# Editing a minibinder for an FBD domain-containing protein

The target is an FBD domain-containing protein from Poaceae.

Target sequence: MNVMEDRDLAFMLERSPVLEILVIMGSQSQVRLRLISQSLRCVQLGHTYLEDIDVVDAPSLERLFLWDTILTGELTPPRMSSTRNHSSRLNIGRAPNLRMLGYLHPGGQELGITNSVIVAGSKESIVPSVQILAIEVQFGIRDAVKKVPGFLRCFPNLETLHVHSSSISEEPTGKVNLKFWQEGGPIKCVLQSLKKVFFNEFQGSKSEVAFLKFIAERGRVLEQMAVVVARECFSLGGNVNAKLKPLTSAKWNNKACKLELFKSPHDDVGGPAYSVEKACDFEFADPFDLNYHYKPERISVS

Starting binder: MRRRRLRVSDEFVELLAERFDVDLDDLIVRAFIFINNDGSDYLMLVINLDGDDDDFPFDDDGGETDIEFFEA

Predicted structure:
């Protein structure tokens, strides 16, 4: 197993003072990356074992993508990795132009801002430049869902949120109901700036519905919500309309918000679809939108 | 959007293989200049560490340029 050291990347970056886009794909070893670059605008890690990413000083960085990443410890047999207490970590130091970020993994990843670690509590550690965020959440894992508010509070000016509801290989640990969201206090971006929410692979759980209802009921400027329902939700004989009724009948803060419901075009999702090429195209507005754009079948209500 | 592939020296690729501790046959390194519609450009480096050409995100779009990328 090879471990990529940040000195090796620093060597490349020091020799590439005009490099604007860096893509690293296919690592067989854990990725540790320290970003110090005046020129980088876009960084992508694809199909990698993520351990530690530190955006130390990247004043031109606009886009940071973690595509199809494997968090440390998720694929390792429990008895071998459980003795080392591994977690993945993303730290955002100086990145004043960072606009797009994802996928982040609440519950499986620690997020720090300016060398701070955000854990259930708040310092004013925020990245106000981020407008588009993508997160991957295991809604069957209570502790993972409970971390989501802390992640969202880091991005007070967020306008677009992509959520991928990941398949669970572990036993669910409990439900997170609407009361959790209502009692957690305000989330600034939800109240003031969030205009679009794209929720992919909705599996019909009460935890997912509670989250979506919270967004719908508190989102004062929310213009669009799109929910792509996982095919498993249809094939298990469940009543999709009944599972979505609490959302469609919610007390939407913005009554003009457009709710669109779709059926997922495929039977299984190993993770969100992505395109390294489109993510490098600065004229392409939202590289996370590929899952929604990839022709989900519209669902007729009732 | 248009792109042109840049030459990457064999010496730089060998240095990357040593630094990442991967076999040279498993390492694919490609560099590009992408040209925006307004005539501006940007420089890109792609490092693939598992040697699977089928998963490589970019193919060569055209001719090479005189500019050497990442001389060791």
């Amino acid at each position: 197993m090879n471990v990529m050291e940040d000195r090796d990347l620093a060597f490349m970056l020091e020799r590439s003072p005009v490099l604007e886009i860096l893509v690293i794909m296919g690592s067989q070893s854990q990725v540790r990356l320290r970003l110090i670059s005046q020129s980088l605008r876009c960084v992508q890690l694809g199909h990698t074992y993520l351990e530690d990413i530190d955006v130390v000083d990247a004043p031109s960085l606009e886009r940071l993508f973690l595509w199809d990443t494997i968090l440390t410890g998720e694929l390792t047999p429990p008895r071998m990795s459980s003795t080392r207490n591994h977690s993945s970590r993303l730290n955002i130091g100086r990145a004043p132009n960072l606009r797009m970020l994802g996928y982040l993994h609440p519950g499986g990843q620690e997020l720090g801002i300016t060398n701070s670690v955000i854990v259930a509590g708040s310092k004013e550690s925020i990245v106000p430049s981020v407008q588009i965020l993508a997160i991957e959440v295991q809604f069957g894992i209570r502790d993972a869902v409970k971390k989501v508010p802390g992640f969202l509070r880091c991005f007070p000016n967020l306008e677009t949120l992509h959520v991928h509801s990941s398949s669970i290989s572990e036993e669910p640990t409990g439900k997170v109901n609407l009361k959790f969201w209502q009692e957690g206090g305000p989330i600034k971006c939800v109240l003031q700036s969030l205009k679009k929410v794209f929720f992919n692979e909705f599996q019909g759980s009460k935890s997912e519905v509670a989250f979506l209802k919270f967004i719908a009921e508190r989102g004062r400027v929310l213009e669009q919500m799109a929910v792509v329902v996982a095919r498993e939700c249809f094939s298990l004989g469940g009543n999709v309309n009944a599972k979505l009724k609490p959302l469609t009948s919610a007390k939407w803060n913005n009554k003009a918000c457009k709710l669109e419901l779709f059926k997922s075009p495929h039977d299984d999702v190993g993770g969100p679809a992505y395109s390294v090429e489109k993510a490098c195209d600065f004229e392409f507005a939202d590289p996370f939108d590929l899952n929604y754009h990839y022709k989900p079948e519209r669902i007729s209500v009732s | 959007m248009r792109r042109r592939r840049l030459r990457v020296s064999d010496e730089f690729v060998e240095l990357l293989a040593e630094r990442f501790d991967v076999d040279l046959d498993d390492l694919i390194v490609r560099a590009f200049i992408f040209i925006n519609n307004d005539g501006s450009d940007y420089l890109m480096l792609v490092i693939n560490l598992d040697g699977d050409d089928d998963d490589f995100p970019f193919d060569d779009d055209g001719g090479e340029t005189d500019i050497e990328f990442f001389e060791a």

Every structure and effect on binding described here comes from computational prediction, not laboratory measurement.

## Asn37 to Arg and Leu45 to Ile

What are these edits likely to do to binding?

Result: Likely nothing, so the starting design remains the current lead. The binder's loop residue 37 loses its hydrogen bonds to target Glu283, suggesting they are dispensable. In the binder's third strand, Ile45 preserves leucine's contact with target Leu19 and its backbone hydrogen bonds to Ile21 and Val23.

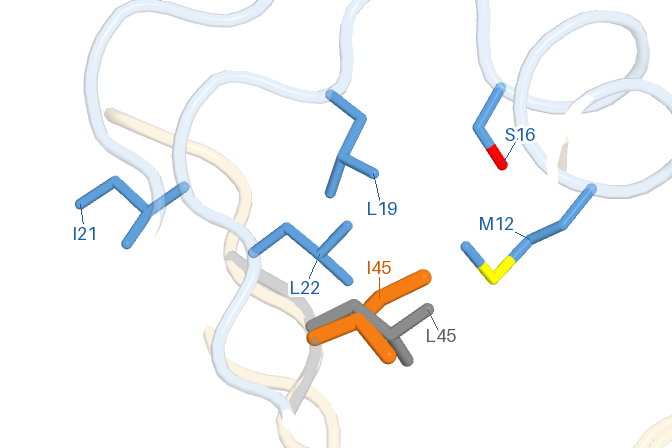
Leu45 to Ile near target Leu19 and Ile21, with the old side chain gray, the new one orange and target residues blue. These views use one predicted model apiece and draw its polar contacts as dashes; only those that persist from model to model count as bonds in the text.

## Glu71 to Ala

Does this edit compromise binding relative to the current lead?

Result: No, it's a predicted improvement and becomes the current lead. The binder's loop glutamate only grazes target Arg15, and alanine makes no lasting contact here, so the contacts don't explain the gain.

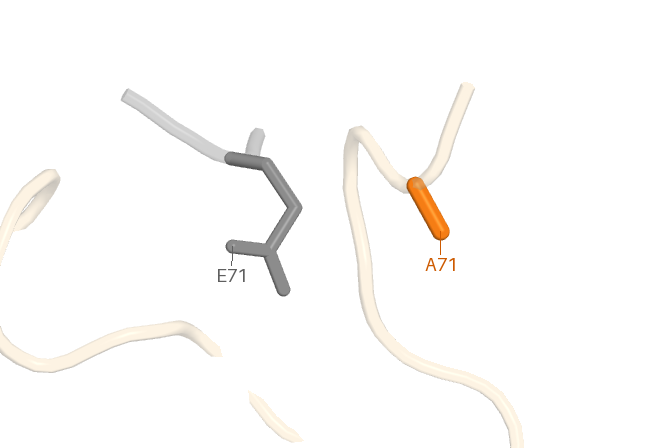
Glu71 to Ala, with the old binder overlaid on the new pose.

## Met44 to Lys and Leu49 to Phe

Is this variant worse at binding than the current lead?

Result: Yes, it's predicted to be worse. In the third strand, Lys44 retains methionine's contacts with target Ile21 and Cys280 but loses Val23. Loop residue 49 trades target Ser27 for Met4 and Ile24, and binder Arg3 loses its salt bridge to target Glu277. A charge in nonpolar surroundings may be costly, though neither edit is tested alone.

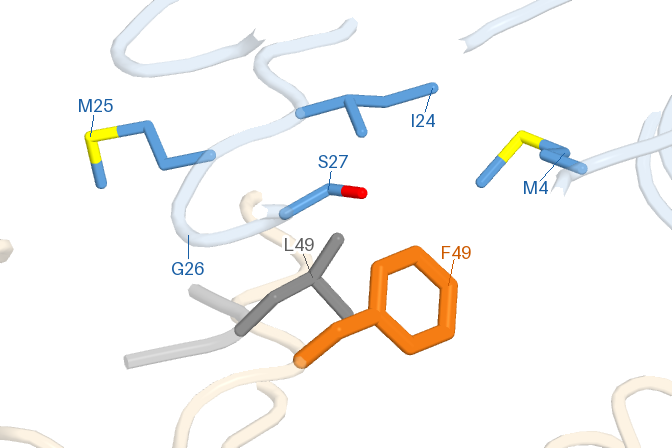
Leu49 to Phe near target Met4, Ile24 and Ser27.

## Met44 to Arg and Leu45 to Phe

What is this pair likely to do to binding?

Result: Likely diminish it greatly. No reliable bound arrangement emerges. In the current lead, Met44 rests against target Ile21, Val23 and Cys280, and Leu45 against target Met12, Leu19 and Leu22. Adding charge and bulk plausibly disturbs both hydrophobic patches.

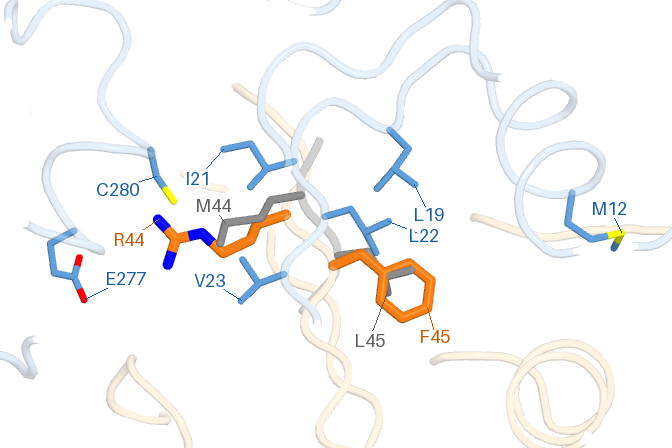
Met44 to Arg and Leu45 to Phe near target Met12, Ile21 and Cys280.

## Leu45 to Phe

Does this edit alone compromise binding?

Result: Yes, predicted binding suffers, though less than with Arg44 alongside it. Phe45 reaches the same target residues as leucine, but binder Tyr42 loses target Ile21 and binder Phe69 loses target Leu19. The larger ring may fit only at the expense of nearby packing.

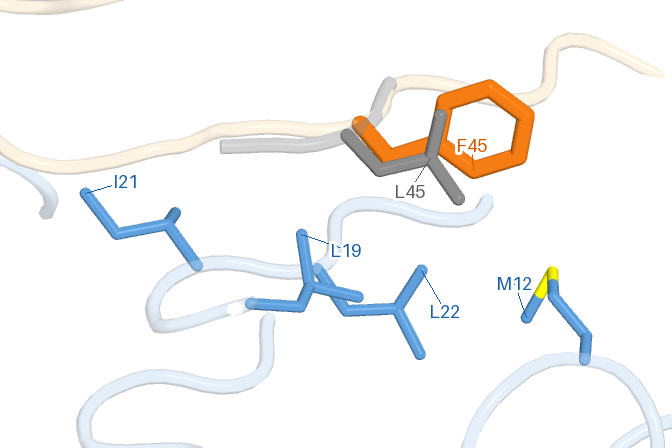
Leu45 to Phe near target Met12, Leu19 and Leu22.

## Phe34 to Ile, Asn37 to Tyr, Tyr42 to Ile and Leu49 to His

Is this variant worse at binding than the current lead?

Result: Yes, far worse in the prediction, which cannot place the binder reliably. Beforehand, the binder's strand residues Phe34 and Tyr42 between them cover target Cys280, Glu20, Ile21 and Phe282, while its loop residues Asn37 and Leu49 hydrogen-bond to target Glu283 and Met25. No single edit can be blamed.

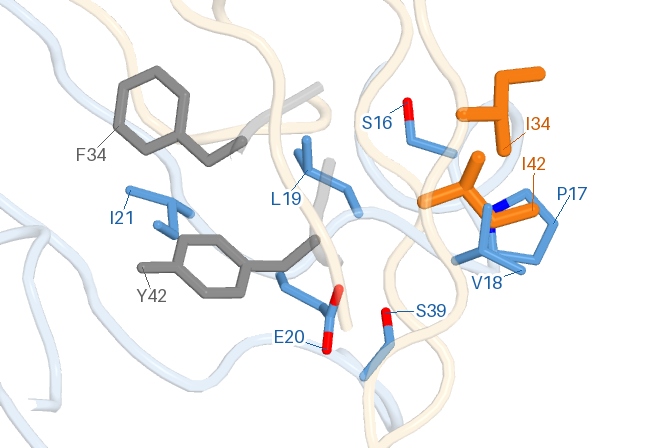
Tyr42 to Ile and Phe34 to Ile, overlaid on the earlier pose, with target Glu20 and Ile21.

## Leu45 to Tyr

What's tyrosine here likely to do to binding?

Result: Likely diminish it. Tyr45 gains a hydrogen bond to target Ser16 but loses contact with Leu22, and binder Leu43 loses a hydrogen bond to target Glu20. As with phenylalanine, an aromatic ring seems too bulky for this strand position.

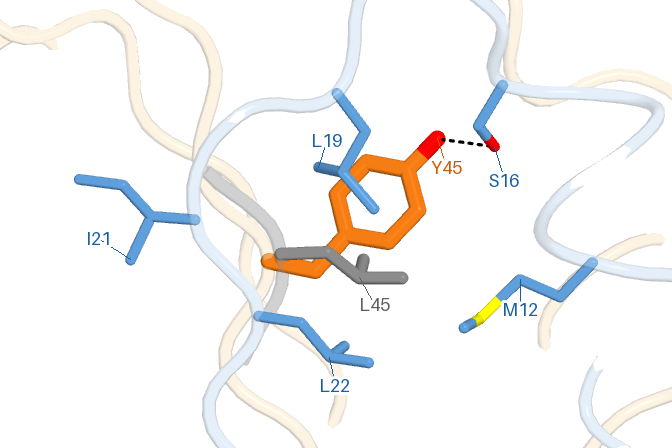
Leu45 to Tyr near target Ser16, Leu19 and Leu22.

## Asp38 to Glu and Leu43 to Pro

Do these edits compromise binding relative to the current lead?

Result: Yes, the predicted loss is large, and no dependable complex forms. The binder's loop residue Asp38 only brushes target Glu283, whereas Leu43 in its third strand pairs backbone to backbone with target Glu20 and Ile21. Proline lacks the amide hydrogen that such pairing needs, making it the likelier cause, although the edits aren't separated.

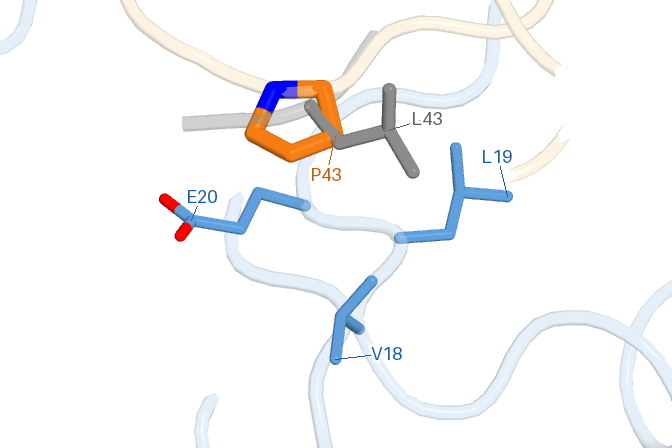
Leu43 to Pro near target Val18, Leu19 and Glu20.

## Phe58 to Asn

Is the asparagine variant worse at binding than the current lead?

Result: Yes, it's modelled as worse. The binder's loop phenylalanine lies against Val276 and Glu277 in a target helix, whereas asparagine finds no stable partner. The small polar side chain probably cannot replace the ring's packing surface.

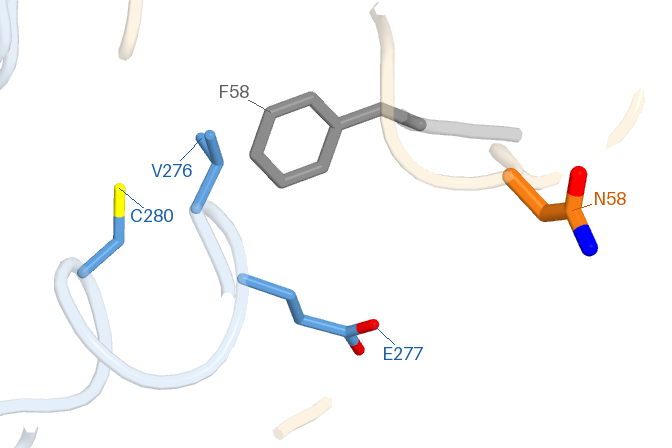
Phe58 to Asn near target Val276, Glu277 and Cys280.

## Leu15 to Lys, Arg19 to Leu, Leu45 to Asp and Ile47 to Thr

What is this combination likely to do to binding?

Result: Likely diminish it sharply, leaving the binder's placement uncertain. In the current lead, helix residues Leu15 and Arg19 lean on target Phe11, while strand residues Leu45 and Ile47 together cover target Met12, Leu19, Leu22 and Ile24. Three of the edits bring charged or polar groups to this greasy surface, where shedding their water is probably expensive.

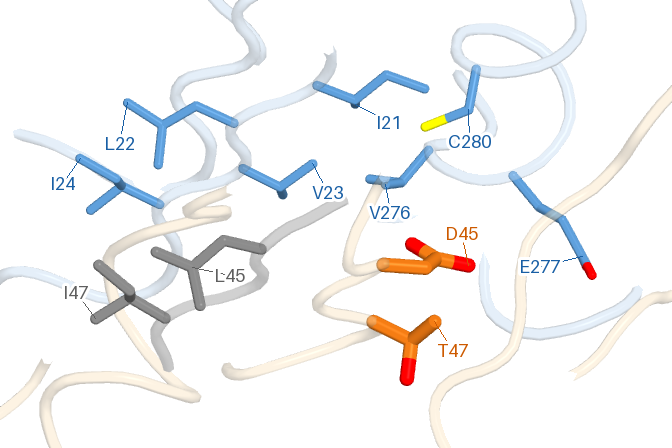
Leu45 to Asp and Ile47 to Thr, overlaid on the earlier pose, with target Ile21, Leu22, Val23 and Ile24.

## Met1 to His, Arg19 to His, Asp21 to Lys and Phe34 to Gln

Do these edits compromise binding relative to the current lead?

Result: No, computed binding improves, and this variant becomes the current lead. In the binder's second strand, Gln34 replaces phenylalanine's packing against target Cys280 with a hydrogen bond to that residue's backbone. Binder Phe58 also gains contact with target Val23 and Cys280.

In the binder's helix, His19 keeps target Phe11 and adds Asp8 and Leu9. In its loops, His1 meets target Asp281 as methionine does, and residue 21 swaps a glancing contact with target Arg7 for one with Glu5. The new hydrogen bond may help, as may a positive lysine near an acidic stretch, but the credit belongs to the set.

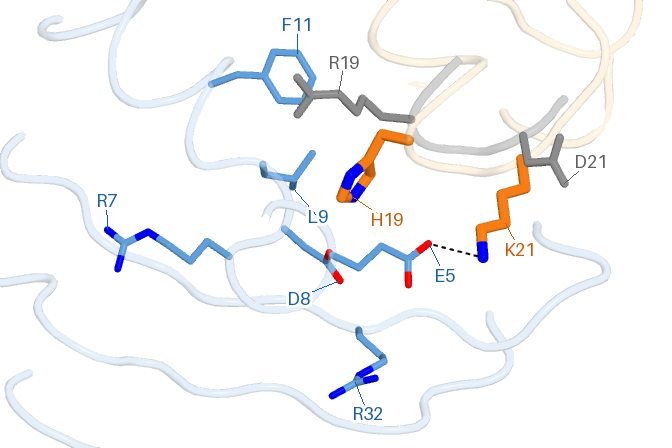
Arg19 to His and Asp21 to Lys near target Glu5, Asp8, Leu9 and Phe11.

## Phe20 to Ile

Is the isoleucine variant worse at binding than the current lead?

Result: No, they're predicted to be comparable, and the edit isn't kept. This residue in the binder's helix shifts its contact from target Leu9 to Asp8. A smaller hydrophobic side chain appears to serve about as well as the ring.

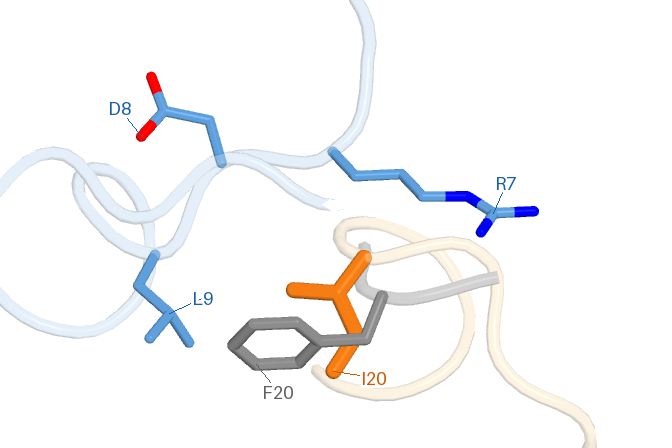
Phe20 to Ile near target Asp8 and Leu9, with the old binder overlaid on the new pose.

## Gln34 to Val, Leu43 to Arg, Met44 to Glu and Phe70 to Val

What are these edits likely to do to binding?

Result: Likely diminish it. Val34 gives up the hydrogen bond to target Cys280, and loop residue 70 goes from resting on target Arg15 and Ser16 to skimming Ser16 alone. In the third strand, Arg43 still meets target Val18 and Leu19, but its backbone pairing moves from Glu20 and Ile21 to Val18 and Glu20. Binder Glu44 places a charge against target Ile21, and binder Arg3 loses its salt bridge to target Glu277. Any of these changes could contribute.

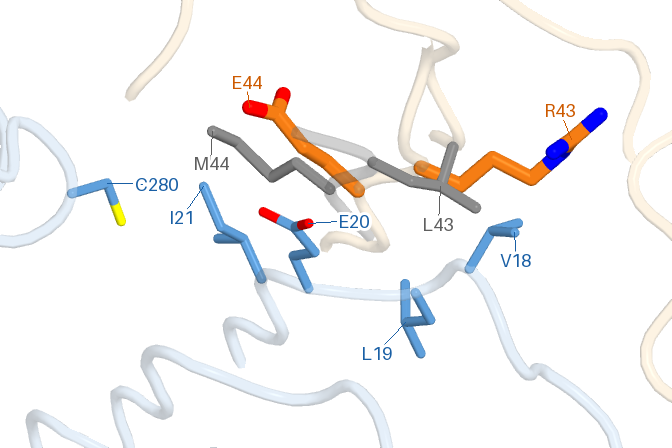
Leu43 to Arg and Met44 to Glu near target Val18, Leu19, Glu20 and Ile21.

## Phe69 to Tyr

Does this edit compromise binding relative to the current lead?

Result: No, it's expected to match the current lead, which stays in place. The binder's loop phenylalanine sits against target Leu19, while tyrosine makes only light contact with Leu19 and Ser16. This position seems peripheral enough to tolerate the added hydroxyl.

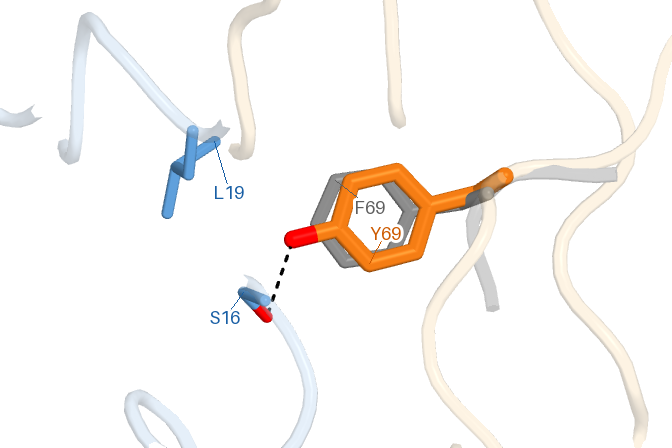
Phe69 to Tyr near target Ser16 and Leu19.

## Leu16 to Trp, Gln34 to Met, Leu45 to Ile and Ile47 to Val

Is this variant worse at binding than the current lead?

Result: Yes, it's predicted to be much worse, and the binder shifts on the target. Its helix residue 16 leaves target Phe11 for Leu9, Met12 and Leu22, and Met34 loses the hydrogen bond to target Cys280. Binder Ile45 and Val47 keep their backbone pairing, but residue 45 no longer reaches target Met12. Since Ile45 is tolerated in an earlier variant, one plausible reading is that the bulky tryptophan crowds this patch, though it isn't tested alone.

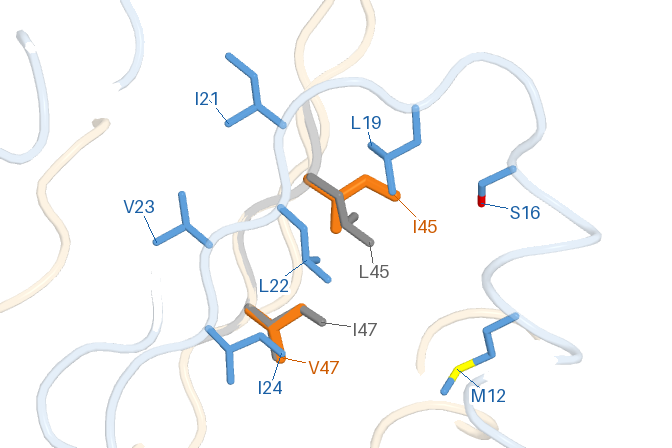
Leu45 to Ile and Ile47 to Val near target Met12, Leu19, Leu22 and Ile24.

## His1 to Met and His19 to Arg

What is this pair likely to do to binding?

Result: Likely enhance it, making this variant the current lead. Both edits restore starting residues. Binder Met1 keeps the contact with target Asp281, while Arg19 holds target Phe11 and lets go of Asp8 and Leu9. Elsewhere, binder Ile47 gains target Met12, and binder Asn48 and Pro57 gain target Met25, although some packing against target Gly26 and Glu277 disappears. The edited residues' own contacts don't explain the gain.

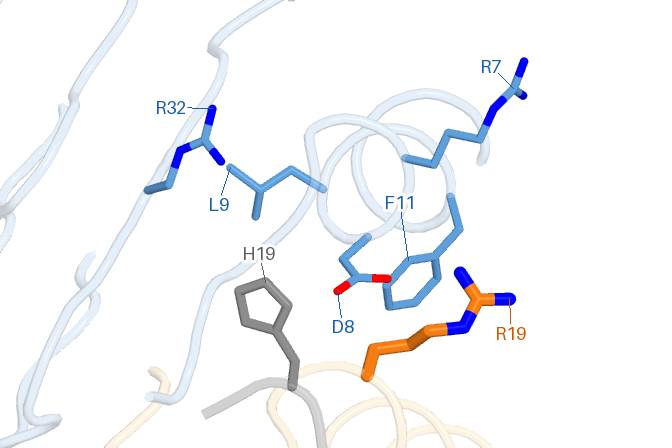
His19 to Arg near target Asp8, Leu9 and Phe11.

## Arg19 to Asn and Phe70 to Tyr

Do these edits compromise binding relative to the current lead?

Result: No, predicted binding is about the same, and neither edit is carried forward. In the binder's helix, Asn19 still lies against target Phe11, and loop residue 70 just grazes target Arg15 with either ring. Arginine's charge therefore seems unnecessary here.

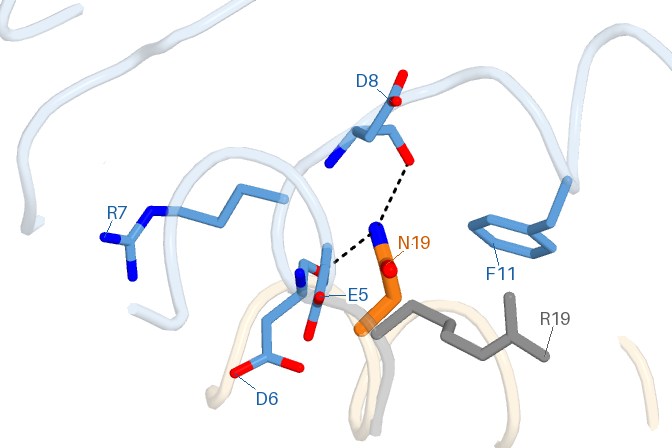
Arg19 to Asn near target Asp8 and Phe11.

## The final design

The best design overall is the variant that restores Met1 and Arg19. It differs from the start by Asp21 to Lys, Phe34 to Gln and Glu71 to Ala. Its predicted binding is far better than the starting design's, and its interface is modelled with confidence.

Final binder: MRRRRLRVSDEFVELLAERFKVDLDDLIVRAFIQINNDGSDYLMLVINLDGDDDDFPFDDDGGETDIEFFAA

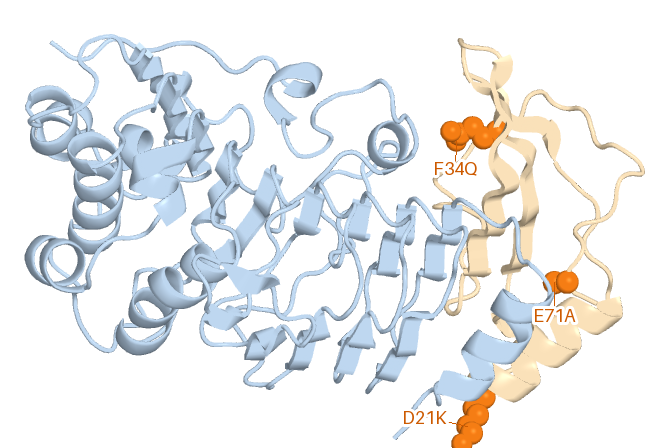
The final complex, with the target pale blue, the binder pale orange and the side chains that differ from the start as orange spheres.

## What this target wants from a binder

The predictions favor a binder strand that pairs with the target from Glu20 to Met25, through the backbones of binder Leu43, Leu45, Ile47 and the adjoining Leu49. Medium-sized hydrophobic side chains suit positions 43, 44, 45 and 47. Binder Tyr42 extends this surface to target Glu20, Ile21 and Phe282.

Around that strand, the favored designs lay hydrophobic helix residues, including Leu15, Leu16 and Phe20, against the target's Leu9 and Phe11 region. They keep the ring of binder Phe58 against target Val276 and a salt bridge from binder Arg3 to target Glu277. They also carry Gln34, which hydrogen-bonds to the backbone of target Cys280, although its benefit is never separated from that of Lys21. Alanine is preferred to glutamate at binder position 71, while positions 20 and 69 accept modest changes.

The predictions argue against aromatic rings at binder position 45 and a small polar residue at 58. On the less direct evidence of combined edits, they also disfavor proline in the pairing strand, charges at 43 through 45 and tryptophan at 16.